Nanobody variants against acyl-CoA-binding protein

A tyrosine set in a helix, with leucines and a lysine close by, marks this site on acyl-CoA-binding protein (ACBP), a small carrier of fatty acyl-CoA esters. The structures and binding effects described here are all predicted by computation, and none has been measured.

Target sequence: MSDLQARFDQAQLDVKGLSERPSNMTLLRLYALFKQGSDGDAHGDKPGFTDIVGRYKYEAWEGLKGTSQDDARQKYIELVEELKSGATT

Starting nanobody: QWQLVESGGGLVQAGGSLRLSCTASGFTVSDVFTGWYRQTAGNEREWVAFINSGGKTIYADSVKGRFTISRDNAKNTVYLQMNSLKPEDTAVYYCATIRILVGPNPSFSDYWGQGTPVTVSS

Folding the sequences together gives this model.
Amino acid sequence: MSDLQARFDQAQLDVKGLSERPSNMTLLRLYALFKQGSDGDAHGDKPGFTDIVGRYKYEAWEGLKGTSQDDARQKYIELVEELKSGATT
Amino acid sequence: QWQLVESGGGLVQAGGSLRLSCTASGFTVSDVFTGWYRQTAGNEREWVAFINSGGKTIYADSVKGRFTISRDNAKNTVYLQMNSLKPEDTAVYYCATIRILVGPNPSFSDYWGQGTPVTVSS
């Protein structure tokens, strides 16, 4: 049963072909779902304030704490499908 | 190319007010995350306030109730209204932004202004 992983990999390729740029909120959600699906719950020290990029990435990832890796991958796939169809931005 | 230019800093007495401006070029401020940071001599930069693309605002505890971040899309400018200023607010104030780049694991870029100094005298 590698169907979920294959679908997750395909969704990643599909992002590269999106015709319109998703909103920043959607892109942050894609990032968080990717990290949760790939690495599980956020861990390690939260980056300090001088690392603005690292700080916001960690906070977005941390916001999905408790979501299983499988559920995060499924939600990533669903979000990409919505983007492809134009159902969300 | 992206640029951010801060203005509005200066010398003010404790209890006074200043409004800082951060004007963007090369991008639209409503499409990005924008924040204000400050730095005192010998210390790391401290986050002050943040506004996201949807208009949500978040503040550091040290400034809640005294500072307000806002955005004027017509002027492509983000503001920091600083009221009830204290000597502890003395710092160089920077605006910064984050752009999230499209990709399967989106990448992030930051852009910073050069800073505007604020001095609050007792």
């Amino acid at each position: 049963m590698s169907d979920l992983q294959a679908r997750f990999d395909q969704a990643q390729l599909d992002v590269k072909g999106l015709s319109e740029r998703p909103s920043n909120m959607t892109l942050l959600r894609l990032y968080a779902l990717f990290k949760q699906g790939s690495d599980g719950d956020a861990h390690g020290d939260k980056p300090g304030f001088t690392d603005i990029v690292g700080r916001y990435k960690y906070e977005a990832w941390e916001g999905l704490k408790g979501t299983s890796q499988d559920d995060a991958r499924q939600k990533y796939i669903e979000l990409v499908e919505e983007l492809k169809s134009g159902a969300t931005t | 190319q992206w640029q951010l230019v801060e203005s509005g800093g200066g010398l003010v007495q404790a209890g006074g007010s200043l409004r800082l401006s951060c004007t963007a070029s090369g991008f639209t401020v409503s499409d990005v995350f924008t924040g204000w940071y400050r730095q005192t001599a010998g210390n790391e930069r401290e986050w002050v306030a943040f506004i996201n693309s949807g208009g949500k605002t978040i503040y550091a505890d040290s400034v809640k109730g005294r500072f307000t971040i806002s955005r004027d899309n017509a002027k492509n400018t983000v503001y920091l209204q600083m009221n009830s200023l204290k000597p502890e607010d003395t710092a160089v104030y920077y605006c910064a932004t984050i752009r999230i780049l499209v990709g399967p694991n989106p990448s992030f870029s930051d852009y910073w202004g050069q800073g505007t100094p604020v001095t609050v005298s007792s």

Residues are numbered sequentially along each chain, not by an antibody scheme. In the starting model, the binder's CDR3 lies across that tyrosine, the target's Tyr31, and the surrounding helices, while CDR1 approaches the target's Asn24 and Leu28. Each step mutates the incumbent, the best design so far, and is compared with it.

1. The binder takes threonine in place of Val32, a CDR1 residue that only grazes the target's Asn24. The variant is predicted to bind more tightly and becomes the incumbent. Thr32 rests against Asn24 and hydrogen-bonds to it, and the binder's Asp31 and Ile98 gain hydrogen bonds there too. Adding a hydroxyl with little change in size probably suits this polar spot.

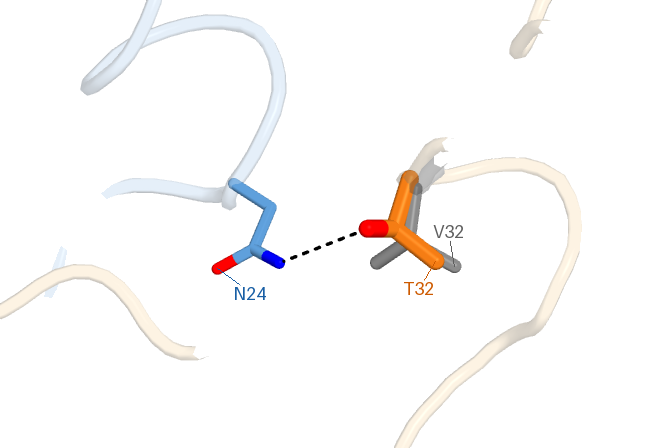
Threonine (orange) in place of Val32 (gray) beside the target's Asn24 (blue), with the old binder laid onto the new pose. Here and below, any dashes link polar atoms that lie close in one sampled model; the discussion ignores those that don't recur across predictions.

2. In CDR2, methionine goes in place of Ile58, which touches the target's loop residue Phe49. Predicted binding is about the same, and the incumbent stays. Methionine keeps that contact, suggesting that either hydrophobic shape serves.

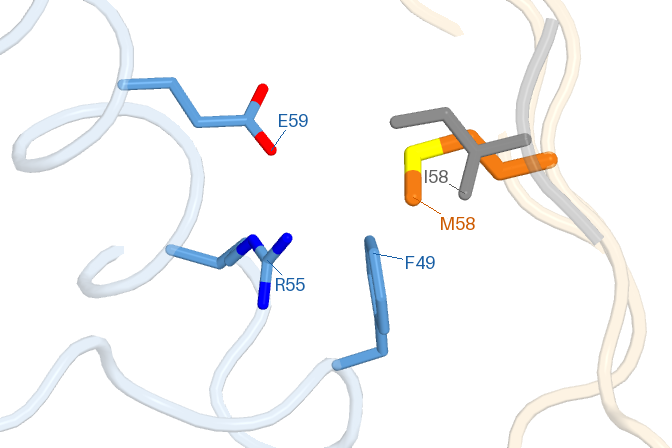
Methionine in place of Ile58, with the target's Phe49, Arg55 and Glu59.

3. This step puts tyrosine in place of Phe108, whose ring extends from CDR3 among the target's Leu28, Tyr31, Val53 and Lys57. The variant is predicted to bind far more weakly and is dropped. Its pose is too uncertain to read contacts from, but the added hydroxyl may be hard to accommodate in a snug, largely nonpolar pocket.

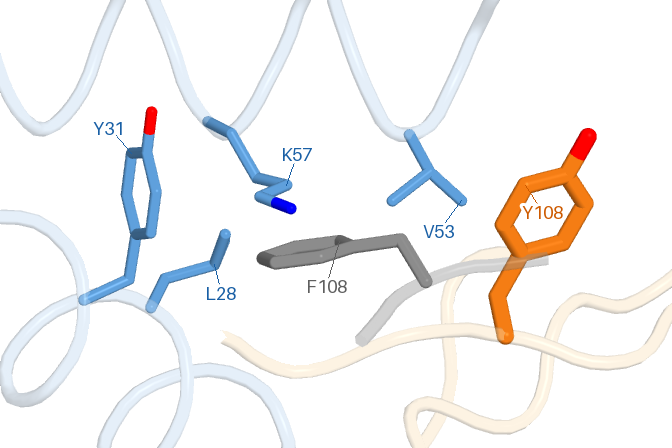
Tyrosine in place of Phe108, with the target's Leu28, Tyr31, Val53 and Lys57.

4. CDR3 receives leucine in place of Ile100 and aspartate in place of Leu101. Ile100 touches the target's Asn24, Leu27 and Leu28 and makes a backbone hydrogen bond to its Arg21; Leu101 has no consistent partner. Tighter binding is predicted, and both mutations carry forward. Leu100 keeps the leucine contacts and the Arg21 bond and adds a backbone bond to Asn24, while Asp101 only brushes Leu27. Different branching at 100 may seat the backbone better, and aspartate may suit an exposed position, but neither effect is isolated.

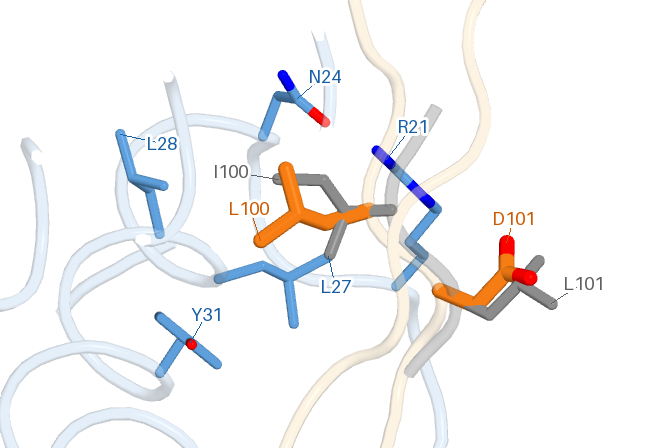
Leucine in place of Ile100 and aspartate in place of Leu101, with the target's Arg21, Asn24, Leu27, Leu28 and Tyr31.

5. Leucine in place of Pro104 comes with tryptophan in place of Phe108, both in CDR3. Pro104 meets the target's Gln12 and Lys16, with a backbone hydrogen bond to its Tyr76; Phe108 occupies its pocket, now also touching the target's Tyr56. The pair is predicted to bind far more weakly and is set aside. No reliable pose emerges. Lost loop stiffness, an oversized ring or both could be responsible.

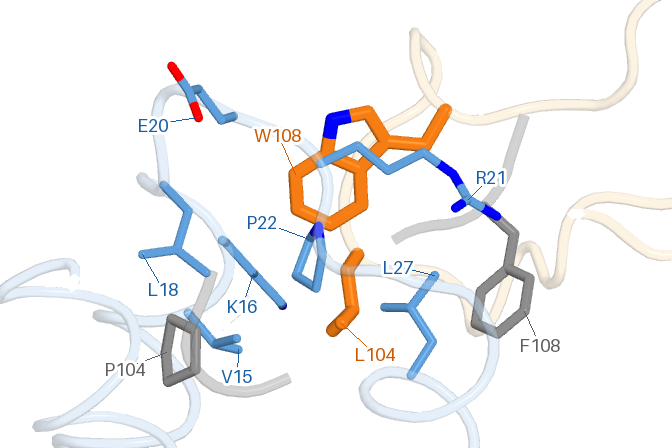
Tryptophan in place of Phe108 and leucine in place of Pro104, with the old binder laid onto the new pose near the target's Val15, Lys16, Leu18, Glu20, Arg21, Pro22 and Leu27.

6. The mutation is aspartate in place of Leu100, which lies against the target's Leu27 and Leu28 and bonds through its backbone to Arg21 and Asn24. Much weaker binding is predicted, so leucine stays. The binder cannot be placed with confidence; a likely cause is the cost of stripping water from a carboxylate to set it against leucines.

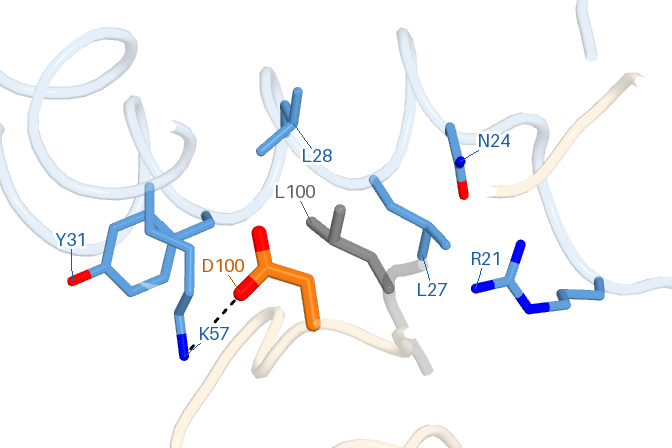
Aspartate in place of Leu100, with the target's Arg21, Asn24, Leu27, Leu28, Tyr31 and Lys57.

7. Glutamate in place of Thr32 accompanies tyrosine in place of Val102. Thr32 hydrogen-bonds to the target's Asn24, and Val102, in CDR3, contacts the target's Arg21 and Leu27. This variant is predicted to bind far more weakly, leaving the incumbent unchanged. Both replacements are larger and may crowd the interface, but there is no dependable pose to show which matters.

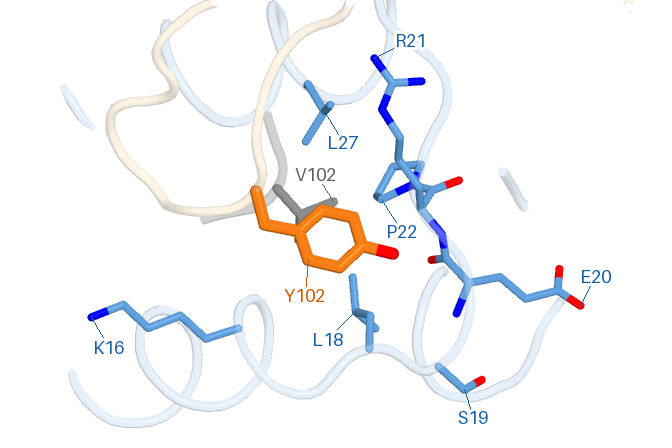
Tyrosine in place of Val102, with the target's Lys16, Leu18, Ser19, Glu20, Arg21, Pro22 and Leu27.

8. The binder takes proline in place of Phe33 in CDR1 and phenylalanine in place of Asp110 in CDR3. Phe33 touches the target's Leu28 and Tyr56, and Asp110 the target's Val53. The result is predicted to bind more tightly and becomes the incumbent. Pro33 meets the target's Ile52 and Tyr56, and Phe110 covers Ile52 and Val53. The binder's Asp31 leaves Asn24 for the target's Met25 and Tyr56, and Thr32 also reaches Tyr56. Replacing a charge with a ring plausibly suits this nonpolar patch, though the CDR1 rearrangement could matter as much.

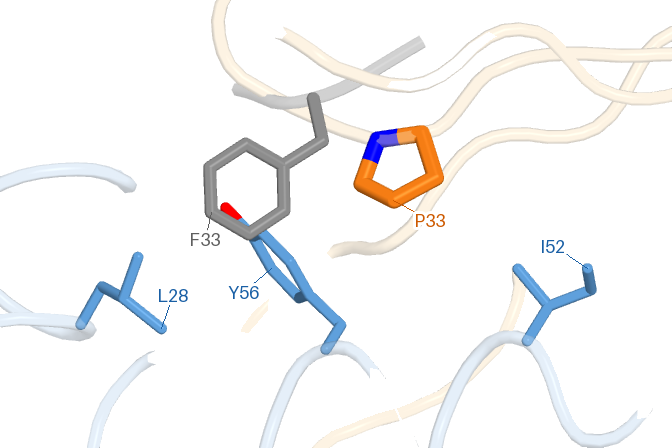
Proline in place of Phe33, with the target's Leu28, Ile52 and Tyr56.

9. This step combines leucine in place of Ile58, next to the target's Phe49, with arginine in place of Ile98. In CDR3, Ile98 contacts the target's Ile52, Val53 and Tyr56, and its backbone bonds to Asn24. Binding is predicted to be far weaker, and neither mutation is kept. The pose is unresolved. Since position 58 tolerates methionine, a long, charged arginine against the nonpolar patch is the likelier cause, though it is not tested alone.

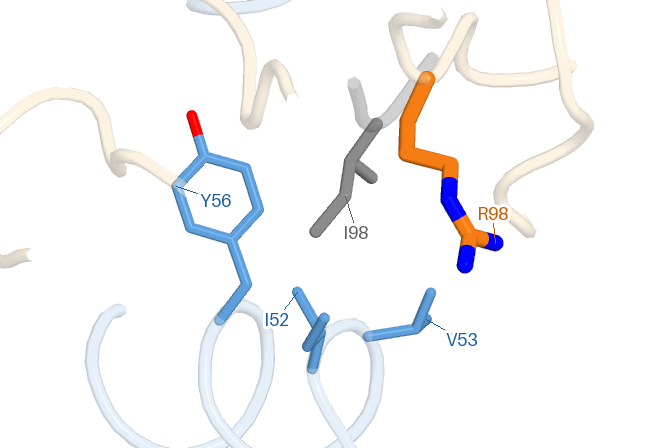
Arginine in place of Ile98, with the target's Ile52, Val53 and Tyr56.

10. Valine goes in place of Ile98, on that same patch, and glycine in place of Phe108, in the pocket beside the target's Tyr31. The variant is predicted to bind far more weakly and is discarded. Val98 retains isoleucine's partners, whereas Gly108 scarcely reaches the target's Val53. The contacts thus suggest that the emptied pocket is the main cost.

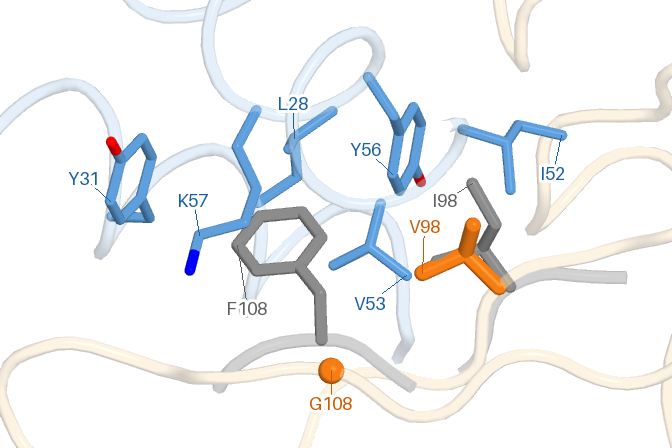
Valine in place of Ile98 and glycine in place of Phe108, with the target's Leu28, Tyr31, Ile52, Val53, Tyr56 and Lys57.

11. CDR3 receives isoleucine in place of Leu100, which rests on the target's Leu27 and Leu28, and glutamate in place of Gly103, which skims the target's Val15 and Leu30. The pair is predicted to bind more weakly, so the incumbent stands. Ile100 still touches the target's Asn24 but loses the backbone bond to it, mirroring step 4, and Glu103 only grazes Val15. The missing bond may contribute, as may the loss of glycine's backbone freedom.

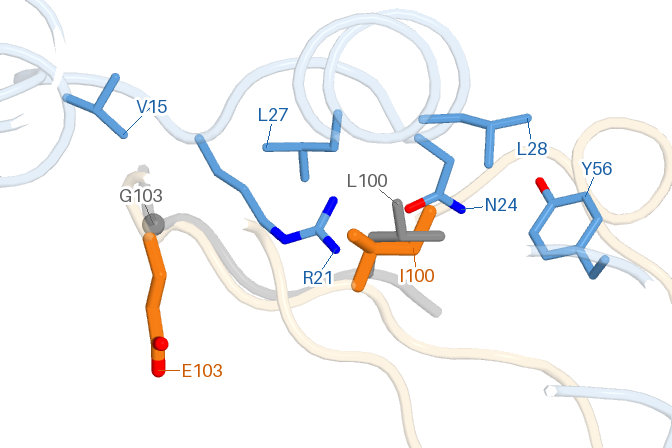
Isoleucine in place of Leu100 and glutamate in place of Gly103, with the target's Val15, Arg21, Asn24, Leu27, Leu28 and Tyr56.

12. Glycine in place of Pro33 is paired with leucine in place of Pro106. Pro33 contacts the target's Ile52 and Tyr56; Pro106, in CDR3, sits against the target's Leu27, Leu30 and Tyr31. Far weaker binding is predicted, and both prolines stay. Gly33 offers only a backbone hydrogen bond to Tyr56, and Leu106 misses Leu30. The prolines may supply both compact packing and rigidity, though their shares cannot be separated.

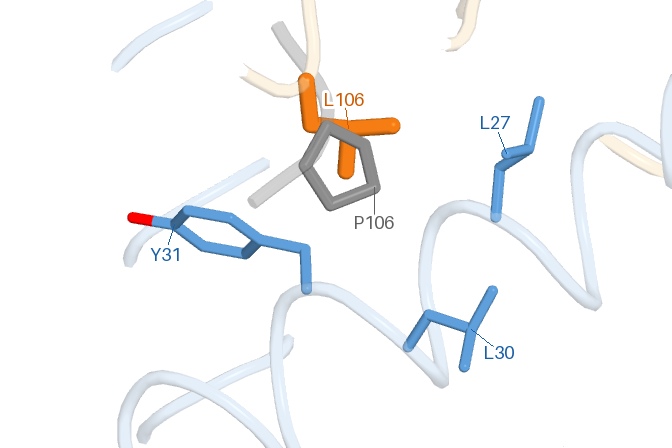
Leucine in place of Pro106, with the target's Leu27, Leu30 and Tyr31.

13. The sole mutation is tryptophan in place of Phe108, amid the target's Leu28, Tyr31, Val53, Tyr56 and Lys57. This binder is predicted to bind far more weakly and is dropped. Of those partners Trp108 keeps only Val53, and the binder's Pro104 loses its bond to the target's Tyr76. The larger ring apparently fits poorly and disturbs the loop.

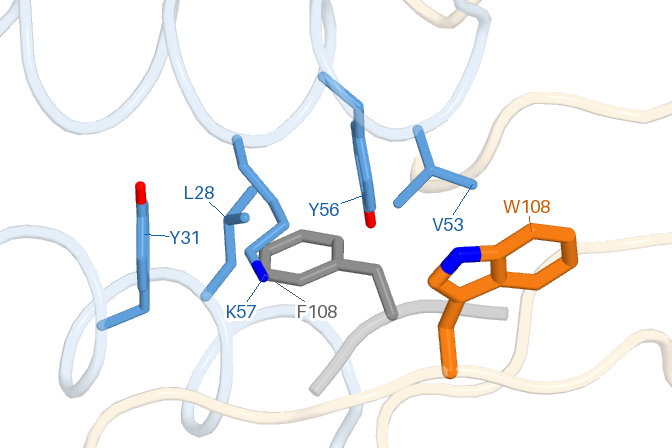
Tryptophan in place of Phe108, with the target's Leu28, Tyr31, Val53, Tyr56 and Lys57.

14. Asparagine in place of Pro106 and glutamine in place of Phe108 change two rings that contact the target's Tyr31 and nearby leucines. The prediction is much weaker binding, and the incumbent remains. Both new residues hydrogen-bond to the target's Lys57, Asn106 through its backbone, and Gln108 still touches Val53. Neither reaches Tyr31 or the leucines, and the binder's Val102 loses its hold on Arg21 and Leu27. Polar bonds seem a poor exchange for that packing.

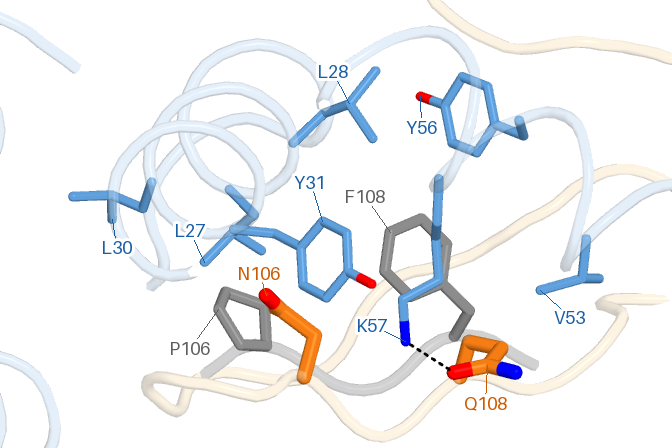
Glutamine in place of Phe108 and asparagine in place of Pro106, with the target's Leu27, Leu28, Leu30, Tyr31, Val53, Tyr56 and Lys57.

15. CDR3 takes aspartate in place of Asn105, which touches the target's Tyr31 and Phe34, and glycine in place of Phe108 in the adjoining pocket. The variant is predicted to bind more weakly and is not kept. Asp105 stays against Phe34 and forms a salt bridge with the target's Lys57, while Gly108 merely brushes Val53. The bridge may explain why the loss is milder than in step 10, but the two variants also differ at position 98.

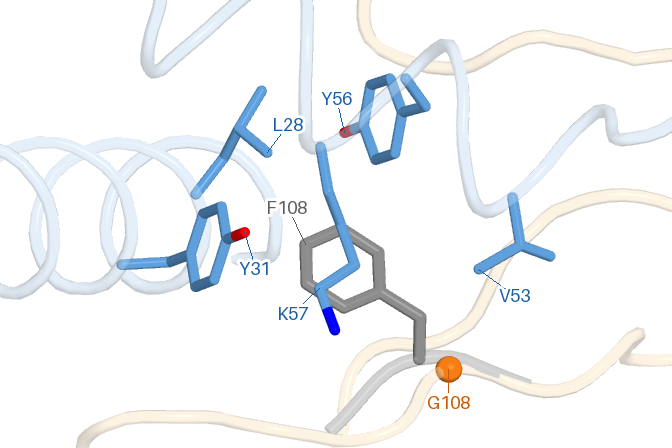
Glycine in place of Phe108, with the target's Leu28, Tyr31, Val53, Tyr56 and Lys57.

16. CDR1 receives isoleucine in place of Asp31 and tyrosine in place of Thr32. Asp31 touches the target's Met25 and makes a backbone hydrogen bond to the target's Tyr56, which Thr32 also contacts. The pair is predicted to bind far more weakly and is set aside. Ile31 keeps Met25 and Tyr32 meets Asn24 and Met25, but neither engages Tyr56, and the binder's Pro33 loses Ile52. The added bulk may pull CDR1 away from that helix.

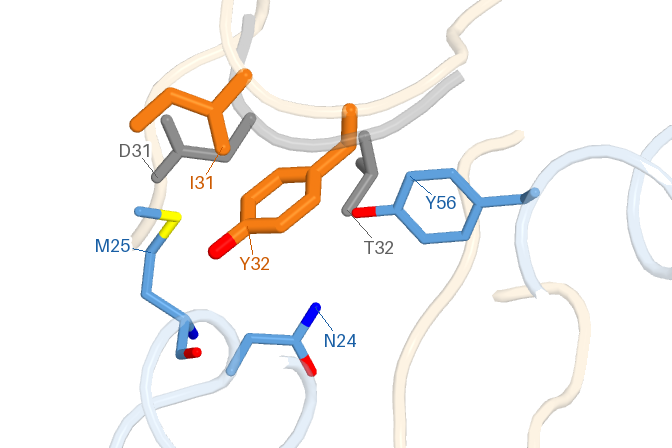
Tyrosine in place of Thr32 and isoleucine in place of Asp31, with the target's Asn24, Met25 and Tyr56.

The best design overall is the incumbent from step 8, carrying Thr32, Pro33, Leu100, Asp101 and Phe110. It is predicted to bind far more tightly than the start, and its interface is modelled with confidence.

Final nanobody: QWQLVESGGGLVQAGGSLRLSCTASGFTVSDTPTGWYRQTAGNEREWVAFINSGGKTIYADSVKGRFTISRDNAKNTVYLQMNSLKPEDTAVYYCATIRLDVGPNPSFSFYWGQGTPVTVSS

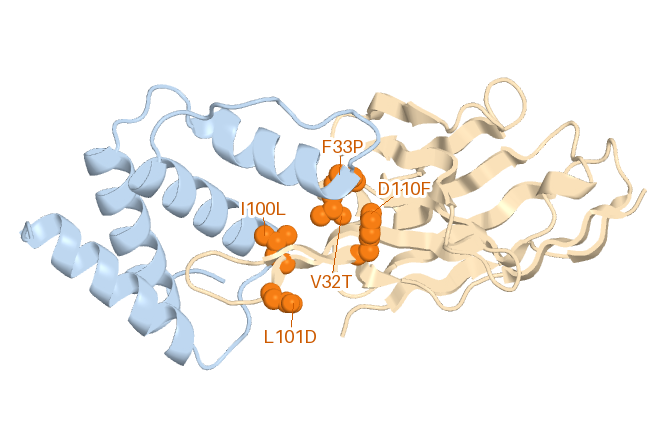
The whole final complex, with the target pale blue, the binder pale orange and the side chains that differ from the start as orange spheres.

The predictions favor a closely fitted, largely hydrophobic CDR3. The clearest preference is phenylalanine at binder position 108, in the pocket formed by the target's Leu28, Tyr31, Val53, Tyr56 and Lys57: tyrosine or tryptophan alone is predicted to weaken binding greatly, and every variant with glycine or glutamine there also falls behind. The binder's Leu100 and Pro106 cover the target's leucines, with the backbone at 100 bonded to the target's Arg21 and Asn24, while nonpolar side chains at binder positions 98 and 110 cover the target's Ile52 and Val53.

Around this core, the predictions favor compact binder residues: threonine at 32 and, on the evidence of paired mutations only, proline at 33 and 104, valine at 102 and glycine at 103. Position 58 accepts isoleucine or methionine, and 101 can carry a negative charge. They disfavor aspartate at 100 and probably also arginine at 98, bulky side chains at 32, and polar contacts gained at the expense of packing around the target's Tyr31.